The target is a TfoX N-terminal domain-containing protein.

Target sequence: MPAPLPDYVTHSVELLSPLGAVRILRMFGGFGLYVDDVFMALVANEQLYLKADDTTRGRFEAAGCRPFVYEGGSKTVTMSYWTAPDDALESPALMLPWARLAFEAGLRARAAKTRTKRPPTRGKSSS

Starting nanobody sequence: QVQLVESGGGLVQPGRSLRLSCAASGYEIDAFSTAWYRQAPGKQRELVASITDGGSTNYADSVKGRFTISRDNGKNTVYLQMNSLKPEDTAVYYCNVRLVNYWGQGTQVTVSS

Backbone model:
């Protein structure tokens, strides 16, 4: 039988559950989290990280959240995933505004992929 | 289930090129940051190049200007184009999904006369 999920993963799922159906992707060393099939969060090193992008990054920064960083050659490289504020970890209601930002970032990323696979015909151009 | 399969390694002469592929299944390749690592005999595994979920790239100093990481979301694959290969590039090359630390099985690259 597969190992039970750690408490910090089940807690993360509970925090995101008001957004929709949470699906867990088990990874070696961590977990990916989809809400309504939108990839928008992950758990690594017992820490929940939420997807962000250029539109939302400033909100995470202003709240004192930290991005996941790793060493990449001569400099650190920042992923598009950020911790939630500590108070948001206390309940789904406090998490919800942050989870929505992550979900919206996931939707924008999916929309960008759909455009590159299936380029839309645009009705106007700016020039 | 989640799998990463590296391919494209081989034996090549110095100065030549190879293109490595890291094909993912079970998830979308751009959901995570993907990196190429390498491990030469008797050495520690080292980061070579990475591409973030958003498409930003980074390179180890030893390969800057020679190697290019890229991603094709339609093929669910990350590539490493390795130009101007040197004997010191000889290693097993692994792709890795960064934050969750998931690894492929590796592909051997040997650069020798």

All structures and changes in binding described here were predicted by computation, and none was measured.

## Mutant 1: E28D, N58A, N101H

The binder's Asn58, in CDR2, lay against target Lys75 and Val77, while its Glu28 (CDR1) and Asn101 (CDR3) only grazed the target. Replacing all three left predicted affinity about the same, and the starting design remained the parent. Asp28 formed a salt bridge with target Lys113, Ala58 barely reached target Lys75, and His101 had no lasting contact. Gains and losses may have cancelled.

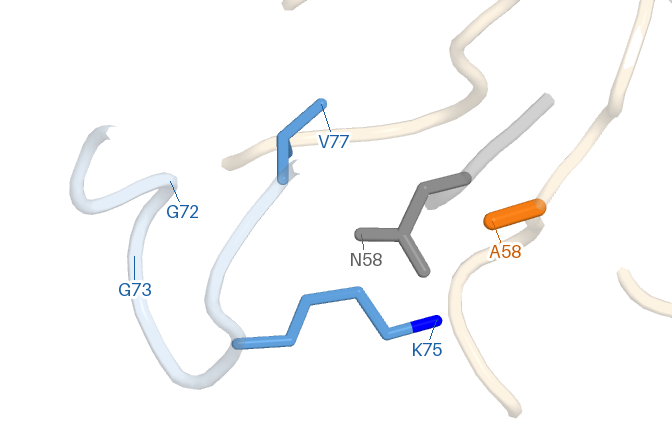
N58A near target Gly72, Gly73, Lys75 and Val77, with the old side chain gray, the new one orange and target residues blue. Only one of the repeated predictions is pictured each time, with dashes for its possible hydrogen bonds; the discussion ignores those that don't recur across predictions.

## Mutant 2: N58H, N101K

These replacements again removed binder Asn58 from target Lys75 and Val77, and binder Asn101 from the edge of target Phe28. They were predicted to be harmless but were not kept. Neither new side chain held a steady contact, and binder Asp53 lost its salt bridge with target Lys51 while gaining contact with target Met79. The packing of Asn58 appeared dispensable.

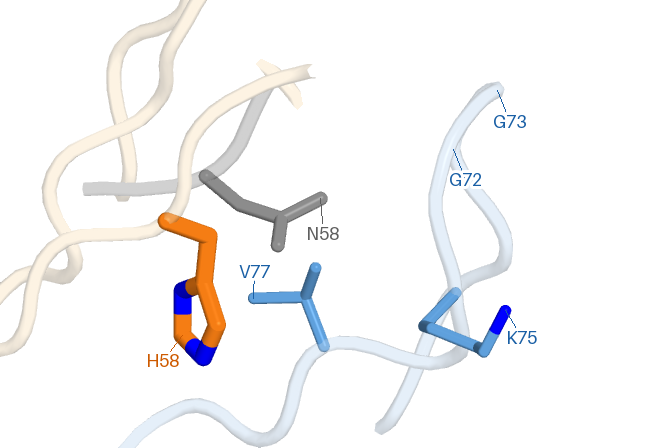
N58H beside target Gly72, Gly73, Lys75 and Val77.

## Mutant 3: D30G, G54N

In the parent, Asp30 of CDR1 formed a salt bridge with target Lys113, and Gly54 of CDR2 brushed target Ser80. Little change in affinity was expected from replacing them, so the parent stayed. Gly30 lost the bridge, and Asn54 only skimmed target Arg57 and Ser80. That charge pair may have been worth little, as is common where water competes for both partners.

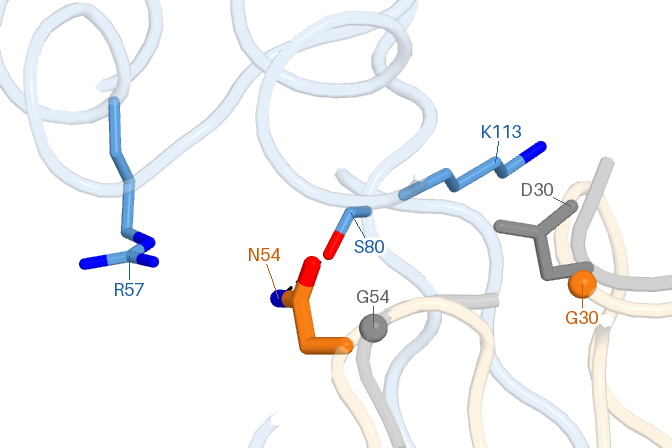
D30G and G54N with target Arg57, Ser80 and Lys113.

## Mutant 4: A31P, F32Y, R98N

Binder Ala31 in CDR1 touched target Phe39 and made a backbone hydrogen bond to target Tyr81. Its neighbor Phe32 sat against target Met27, Phe39 and Leu42, and Arg98 of CDR3 lay on target Tyr70. With all three replaced, predicted affinity fell sharply, and the mutant could not be placed reliably on the target. Proline may have disturbed the backbone, or the tyrosine hydroxyl may have suited its nonpolar surroundings poorly, but no replacement could be singled out.

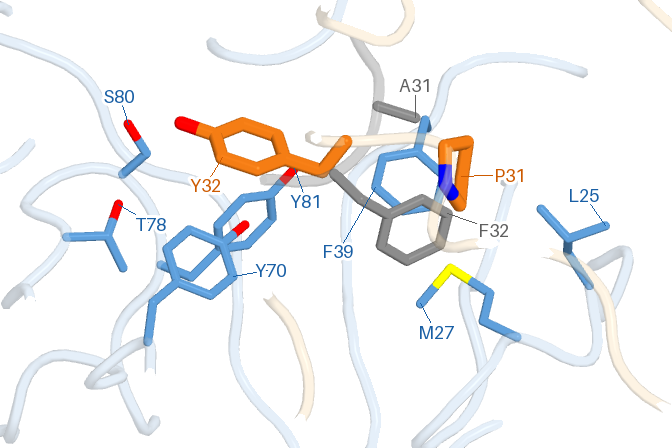
F32Y and A31P among target residues including Met27, Phe39 and Tyr81.

## Mutant 5: S50K

Binder Ser50 in CDR2 had only light contact with target Tyr70 and Val77. Lysine here was predicted to be harmful, and the mutant was dropped. No dependable bound structure emerged. A long, charged side chain plausibly fitted badly beside these largely nonpolar residues.

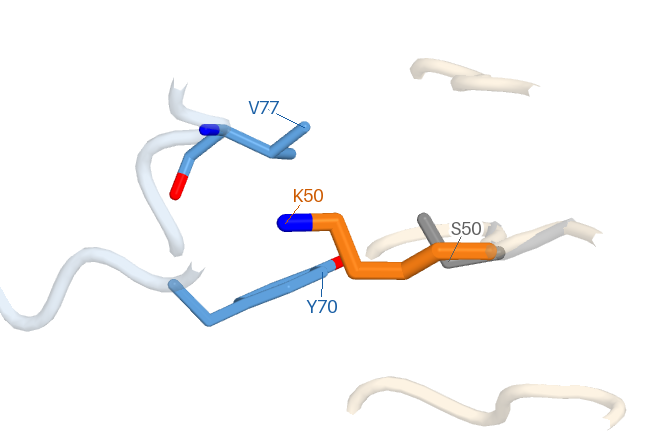
S50K laid onto the parent's pose, near target Tyr70 and Val77.

## Mutant 6: V100W

Val100, in the binder's CDR3, rested on target Met27 and Gly30. Tryptophan in its place was expected to enhance affinity, and this mutant became the parent. Trp100 spread across target Met27, Phe28, Gly29, Gly30 and Phe31. Glycines leave backbone exposed for a flat ring to lie on, which may explain the advantage over valine, although contacts elsewhere shifted too.

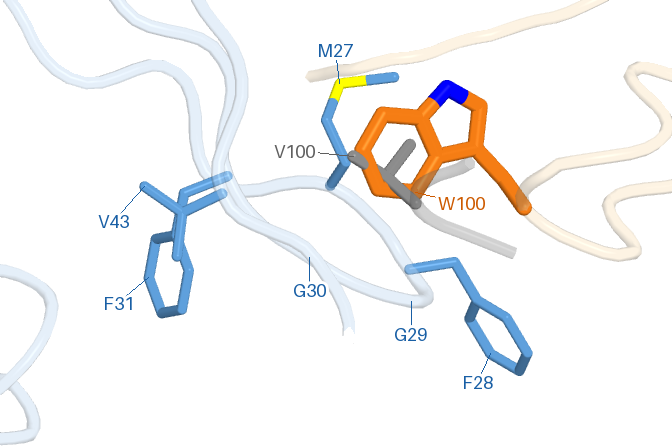
V100W with target Met27 through Phe31 and Val43.

## Mutant 7: A31Y, S56T, N101Q

Of the binder residues replaced, Ala31 contacted target Phe39 and Tyr81, Ser56 in CDR2 had no stable partner, and Asn101 grazed target Phe28. Predicted affinity rose, and all three replacements were carried forward. Tyr31 kept alanine's contacts and added packing against target Tyr34, which binder Glu28 no longer held. Thr56 and Gln101 gained nothing. Fuller coverage of the aromatic patch was the likeliest cause, though A31Y was not tried alone.

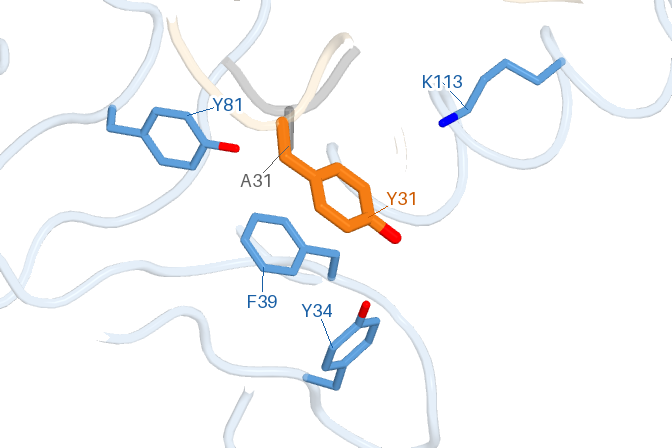
A31Y with target Tyr34, Phe39, Tyr81 and Lys113.

## Mutant 8: Y31V, W100G

This mutant removed two binder rings: Tyr31, on target Tyr34 and Phe39, and Trp100, on target Met27 and Gly29. The pair was predicted to be harmless, and the parent was retained. Val31 still met target Phe39 and Tyr81, whereas Gly100 hardly reached the target. Elsewhere, binder Tyr27 found target Leu25, and binder Glu28 regained a hydrogen bond to target Tyr34. These may have compensated, but the contacts did not clearly explain why losing tryptophan cost so little.

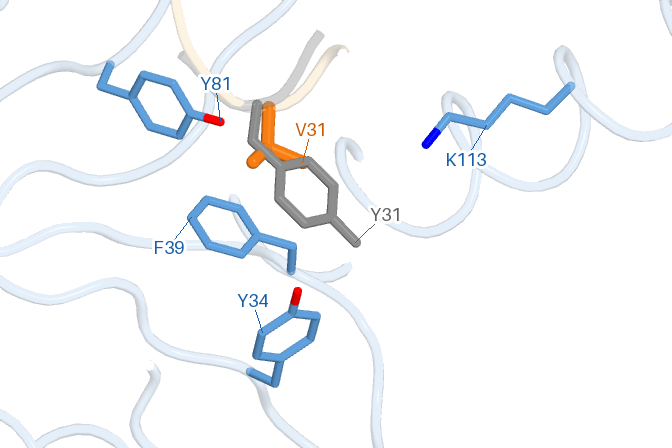
Y31V with target Tyr34, Phe39, Tyr81 and Lys113.

## Mutant 9: D30Q, F32M

The parent's Asp30 paired with target Lys113, and its Phe32 nestled among target Leu25, Met27, Phe39 and Leu42. Replacing both was expected to reduce affinity, and neither change was kept. Gln30 still touched the lysine, without a salt bridge, while Met32 only brushed target Phe39 and Met79. Since mutant 3 had tolerated losing that bridge, looser packing at position 32 was the more probable cause.

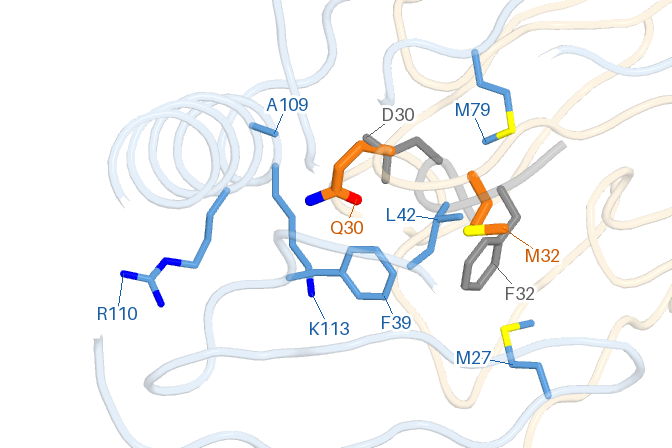
F32M and D30Q with target residues including Met27, Phe39, Leu42, Met79 and Lys113.

## Mutant 10: G26S, E28W

Early in CDR1, Gly26 lay just within reach of target Leu25, and Glu28 formed a salt bridge with target Lys113. A large fall in predicted affinity followed their replacement, and the binding mode became uncertain. The loop may have needed glycine's flexibility, or it may have suffered from trading an acid for a bulky ring beside lysine.

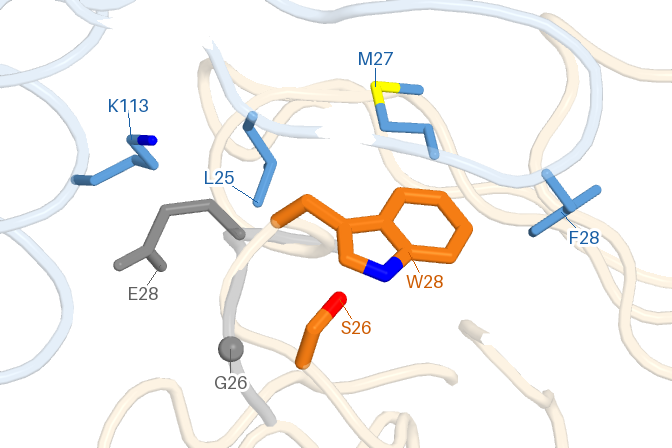
E28W and G26S with target Leu25, Met27, Phe28 and Lys113.

## Mutant 11: F32Q

Here only binder Phe32 changed, the residue set against target Leu25, Met27, Phe39 and Leu42. Glutamine was predicted to be very harmful, and the mutant had no trustworthy bound arrangement. The loss belonged to this position alone, probably because a polar amide gives up water on burial and would find few hydrogen-bond partners among these side chains.

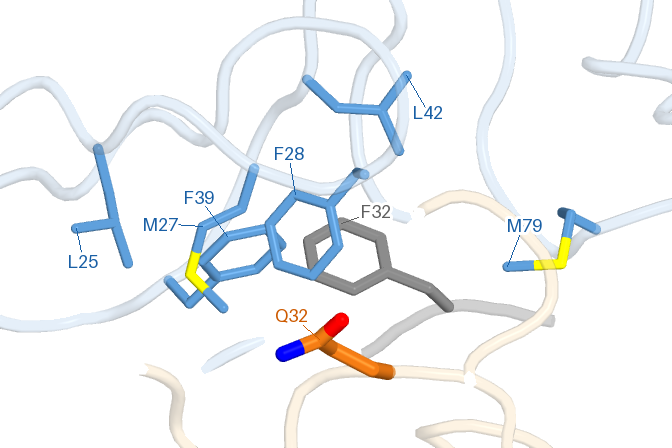
F32Q among target Leu25, Met27, Phe28, Phe39, Leu42 and Met79.

## Mutant 12: Y31S

Binder Tyr31 covered target Tyr34 and Phe39. With serine there, predicted affinity fell, and the parent stayed. Ser31 preserved the contact with target Phe39 and the backbone bond to target Tyr81 but missed target Tyr34. Valine had done the same in mutant 8 without an overall penalty, so serine's small size and polarity may have mattered more than the missing contact.

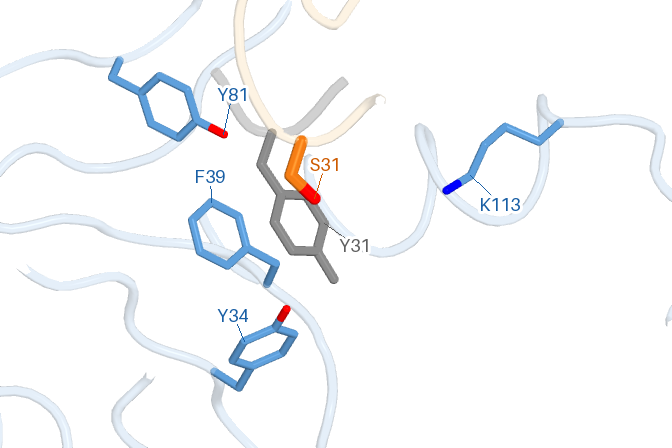
Y31S with target Tyr34, Phe39, Tyr81 and Lys113.

## Mutant 13: G26V, Y31R, F32T

Three CDR1 residues changed: Gly26 near target Leu25, Tyr31 on target Tyr34 and Phe39, and Phe32 on the adjoining nonpolar patch. The combination was expected to reduce affinity greatly, and it gave no credible complex. A small polar residue at 32 might have been enough, judging from F32Q, although the other replacements could have contributed.

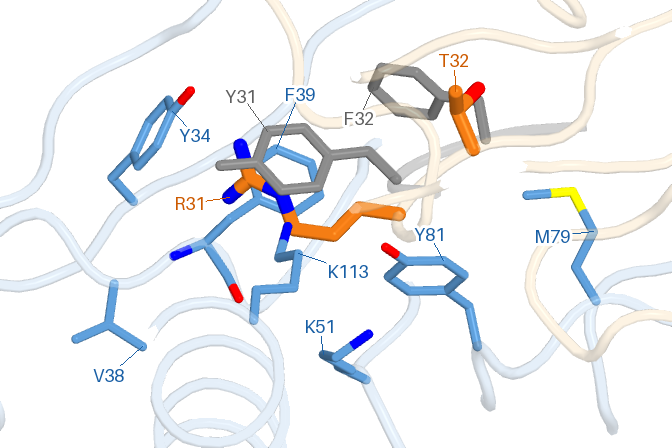
Y31R and F32T laid onto the parent's pose, with target residues including Tyr34, Phe39, Met79 and Tyr81.

## Mutant 14: G26M, E28W, R98W

Binder Gly26 bordered target Leu25, and binder Glu28 paired with target Lys113. In CDR3, Arg98 lay on target Tyr70 and hydrogen-bonded to the backbone of target Glu71. Predicted affinity dropped steeply when all three were replaced, and no new contacts could be assigned with confidence. As in mutant 10, positions 26 and 28 changed together, so the effect of R98W remained unknown.

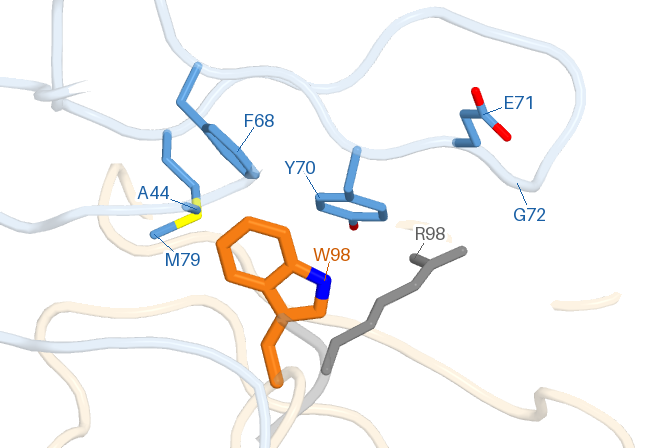
R98W laid onto the parent's pose, near target residues including Phe68, Tyr70 and Glu71.

## Mutant 15: Y31L, F32I, G54T

The parent's Tyr31 and Phe32 covered the patch around target Phe39, and its Gly54 skimmed target Ser80. These replacements were predicted to be harmless overall but were not adopted. Leu31 held target Phe39 and Tyr81, Ile32 shifted to target Met79, and Thr54 stayed marginal. Binder Val2, Leu4 and Tyr27 all gained contact with target Phe28. Nonpolar replacements may have allowed the interface to repack.

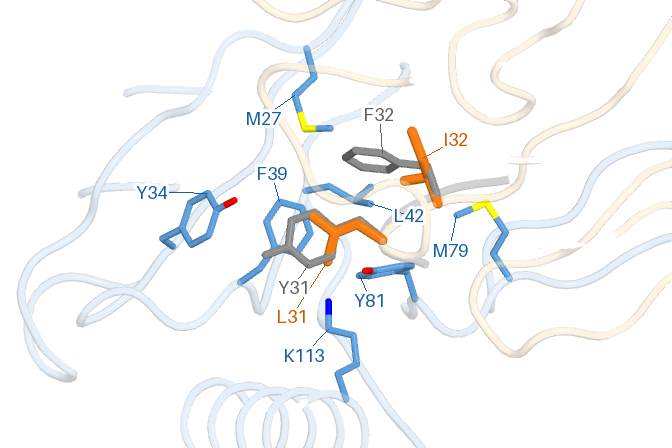
Y31L and F32I with target residues including Tyr34, Phe39, Leu42 and Met79.

## Mutant 16: S33V, L99I

Ser33 of CDR1 adjoined target Tyr70 and Met79, while Leu99 of CDR3 touched target Leu42, Ala44 and Phe68. Together the replacements were predicted to be helpful, giving a new parent. Val33 kept serine's partners and added target Val77. Ile99 lay on target Phe68 and Tyr70, and binder Trp100 lost target Met27. Valine's methyl groups plausibly suited their nonpolar neighbors better than a hydroxyl, but neither replacement was tested separately.

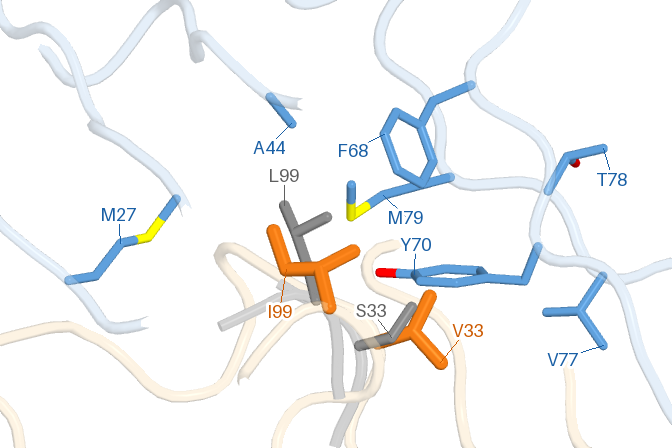
L99I and S33V with target residues including Ala44, Phe68, Tyr70, Val77 and Met79.

## Mutant 17: F32G, D53G

Binder Phe32 now contacted target Met27, Phe39, Leu42 and Met79. Asp53 in CDR2 touched target Met79 and Ser80, hydrogen-bonding to the latter's backbone. Removing both side chains was expected to reduce affinity severely, and the parent stood. The mutant found no well-defined position on the target. Lost packing, a lost hydrogen bond and floppier loops could all have played a part.

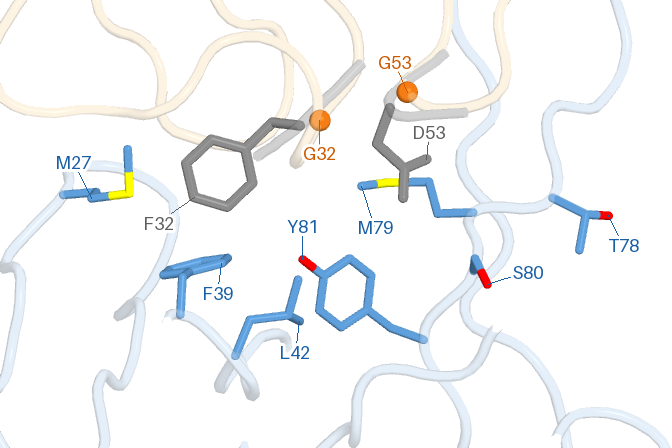
F32G and D53G with target residues including Met27, Phe39, Leu42, Met79 and Ser80.

## Mutant 18: I99L, Y102H

In CDR3, Ile99, on target Phe68 and Tyr70, reverted to leucine, and Tyr102, on target Phe28, became histidine. Predicted affinity rose, and both replacements were kept. Leu99 met target Ala44 and Phe68, and His102 stayed on target Phe28. Binder Trp100 recovered target Met27, and binder Gln101 gained a backbone-to-backbone hydrogen bond with target Phe28. The whole loop may have seated better, though neither replacement could take sole credit.

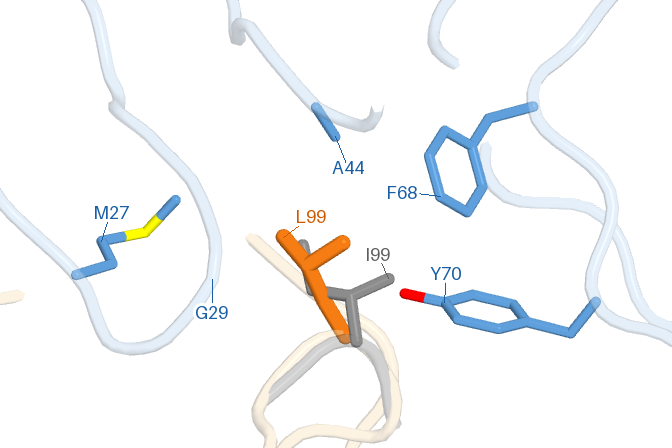
I99L with target Met27, Gly29, Ala44, Phe68 and Tyr70.

## What the predictions favored

Mutant 18 was the best design overall, with a confidently modelled interface and predicted binding far better than at the start. It carried A31Y, S33V, S56T, V100W, N101Q and Y102H.

Final sequence: QVQLVESGGGLVQPGRSLRLSCAASGYEIDYFVTAWYRQAPGKQRELVASITDGGTTNYADSVKGRFTISRDNGKNTVYLQMNSLKPEDTAVYYCNVRLWQHWGQGTQVTVSS

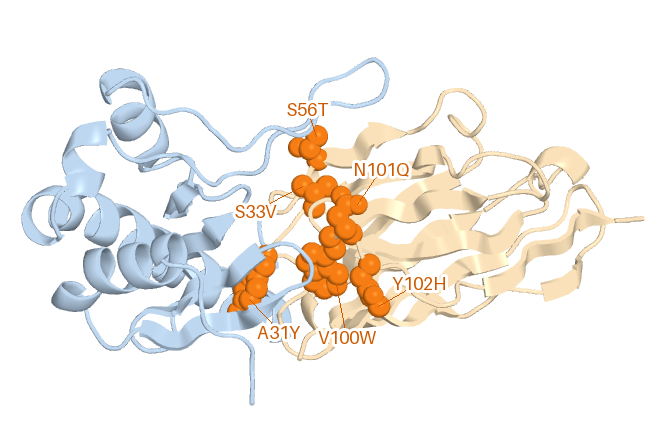
The final complex, with the target pale blue, the binder pale orange and side chains that differ from the start as orange spheres.

The predictions favored a largely nonpolar CDR1 face against target Met27, Phe39, Leu42 and Met79. The clearest need was at binder position 32, where phenylalanine served well and isoleucine was tolerated in one combination. Position 31 suited tyrosine, with valine or leucine acceptable alongside other changes, all preserving the backbone bond to target Tyr81. Valine at 33, facing target Tyr70, Val77 and Met79, belonged to a favored pair of replacements.

In CDR3, the preferred arrangement put Arg98 on target Tyr70, Leu99 on target Ala44 and Phe68, and residues 100 to 102 along target Phe28. Tryptophan outperformed valine at 100, though it was not indispensable. Around this core, binder Glu28 and Asp30 paired with target Lys113, and binder Asp53 bonded to the backbone of target Ser80. Binder positions 30, 54, 58 and 101 accepted other side chains.

Above all, the predictions argued against a polar residue at binder position 32, and they also disfavored serine at 31 and lysine at 50. Every mutant that replaced binder Gly26 or Arg98, or put tryptophan at 28, had much lower predicted affinity, so those changes warranted caution, although each came only in combination with others.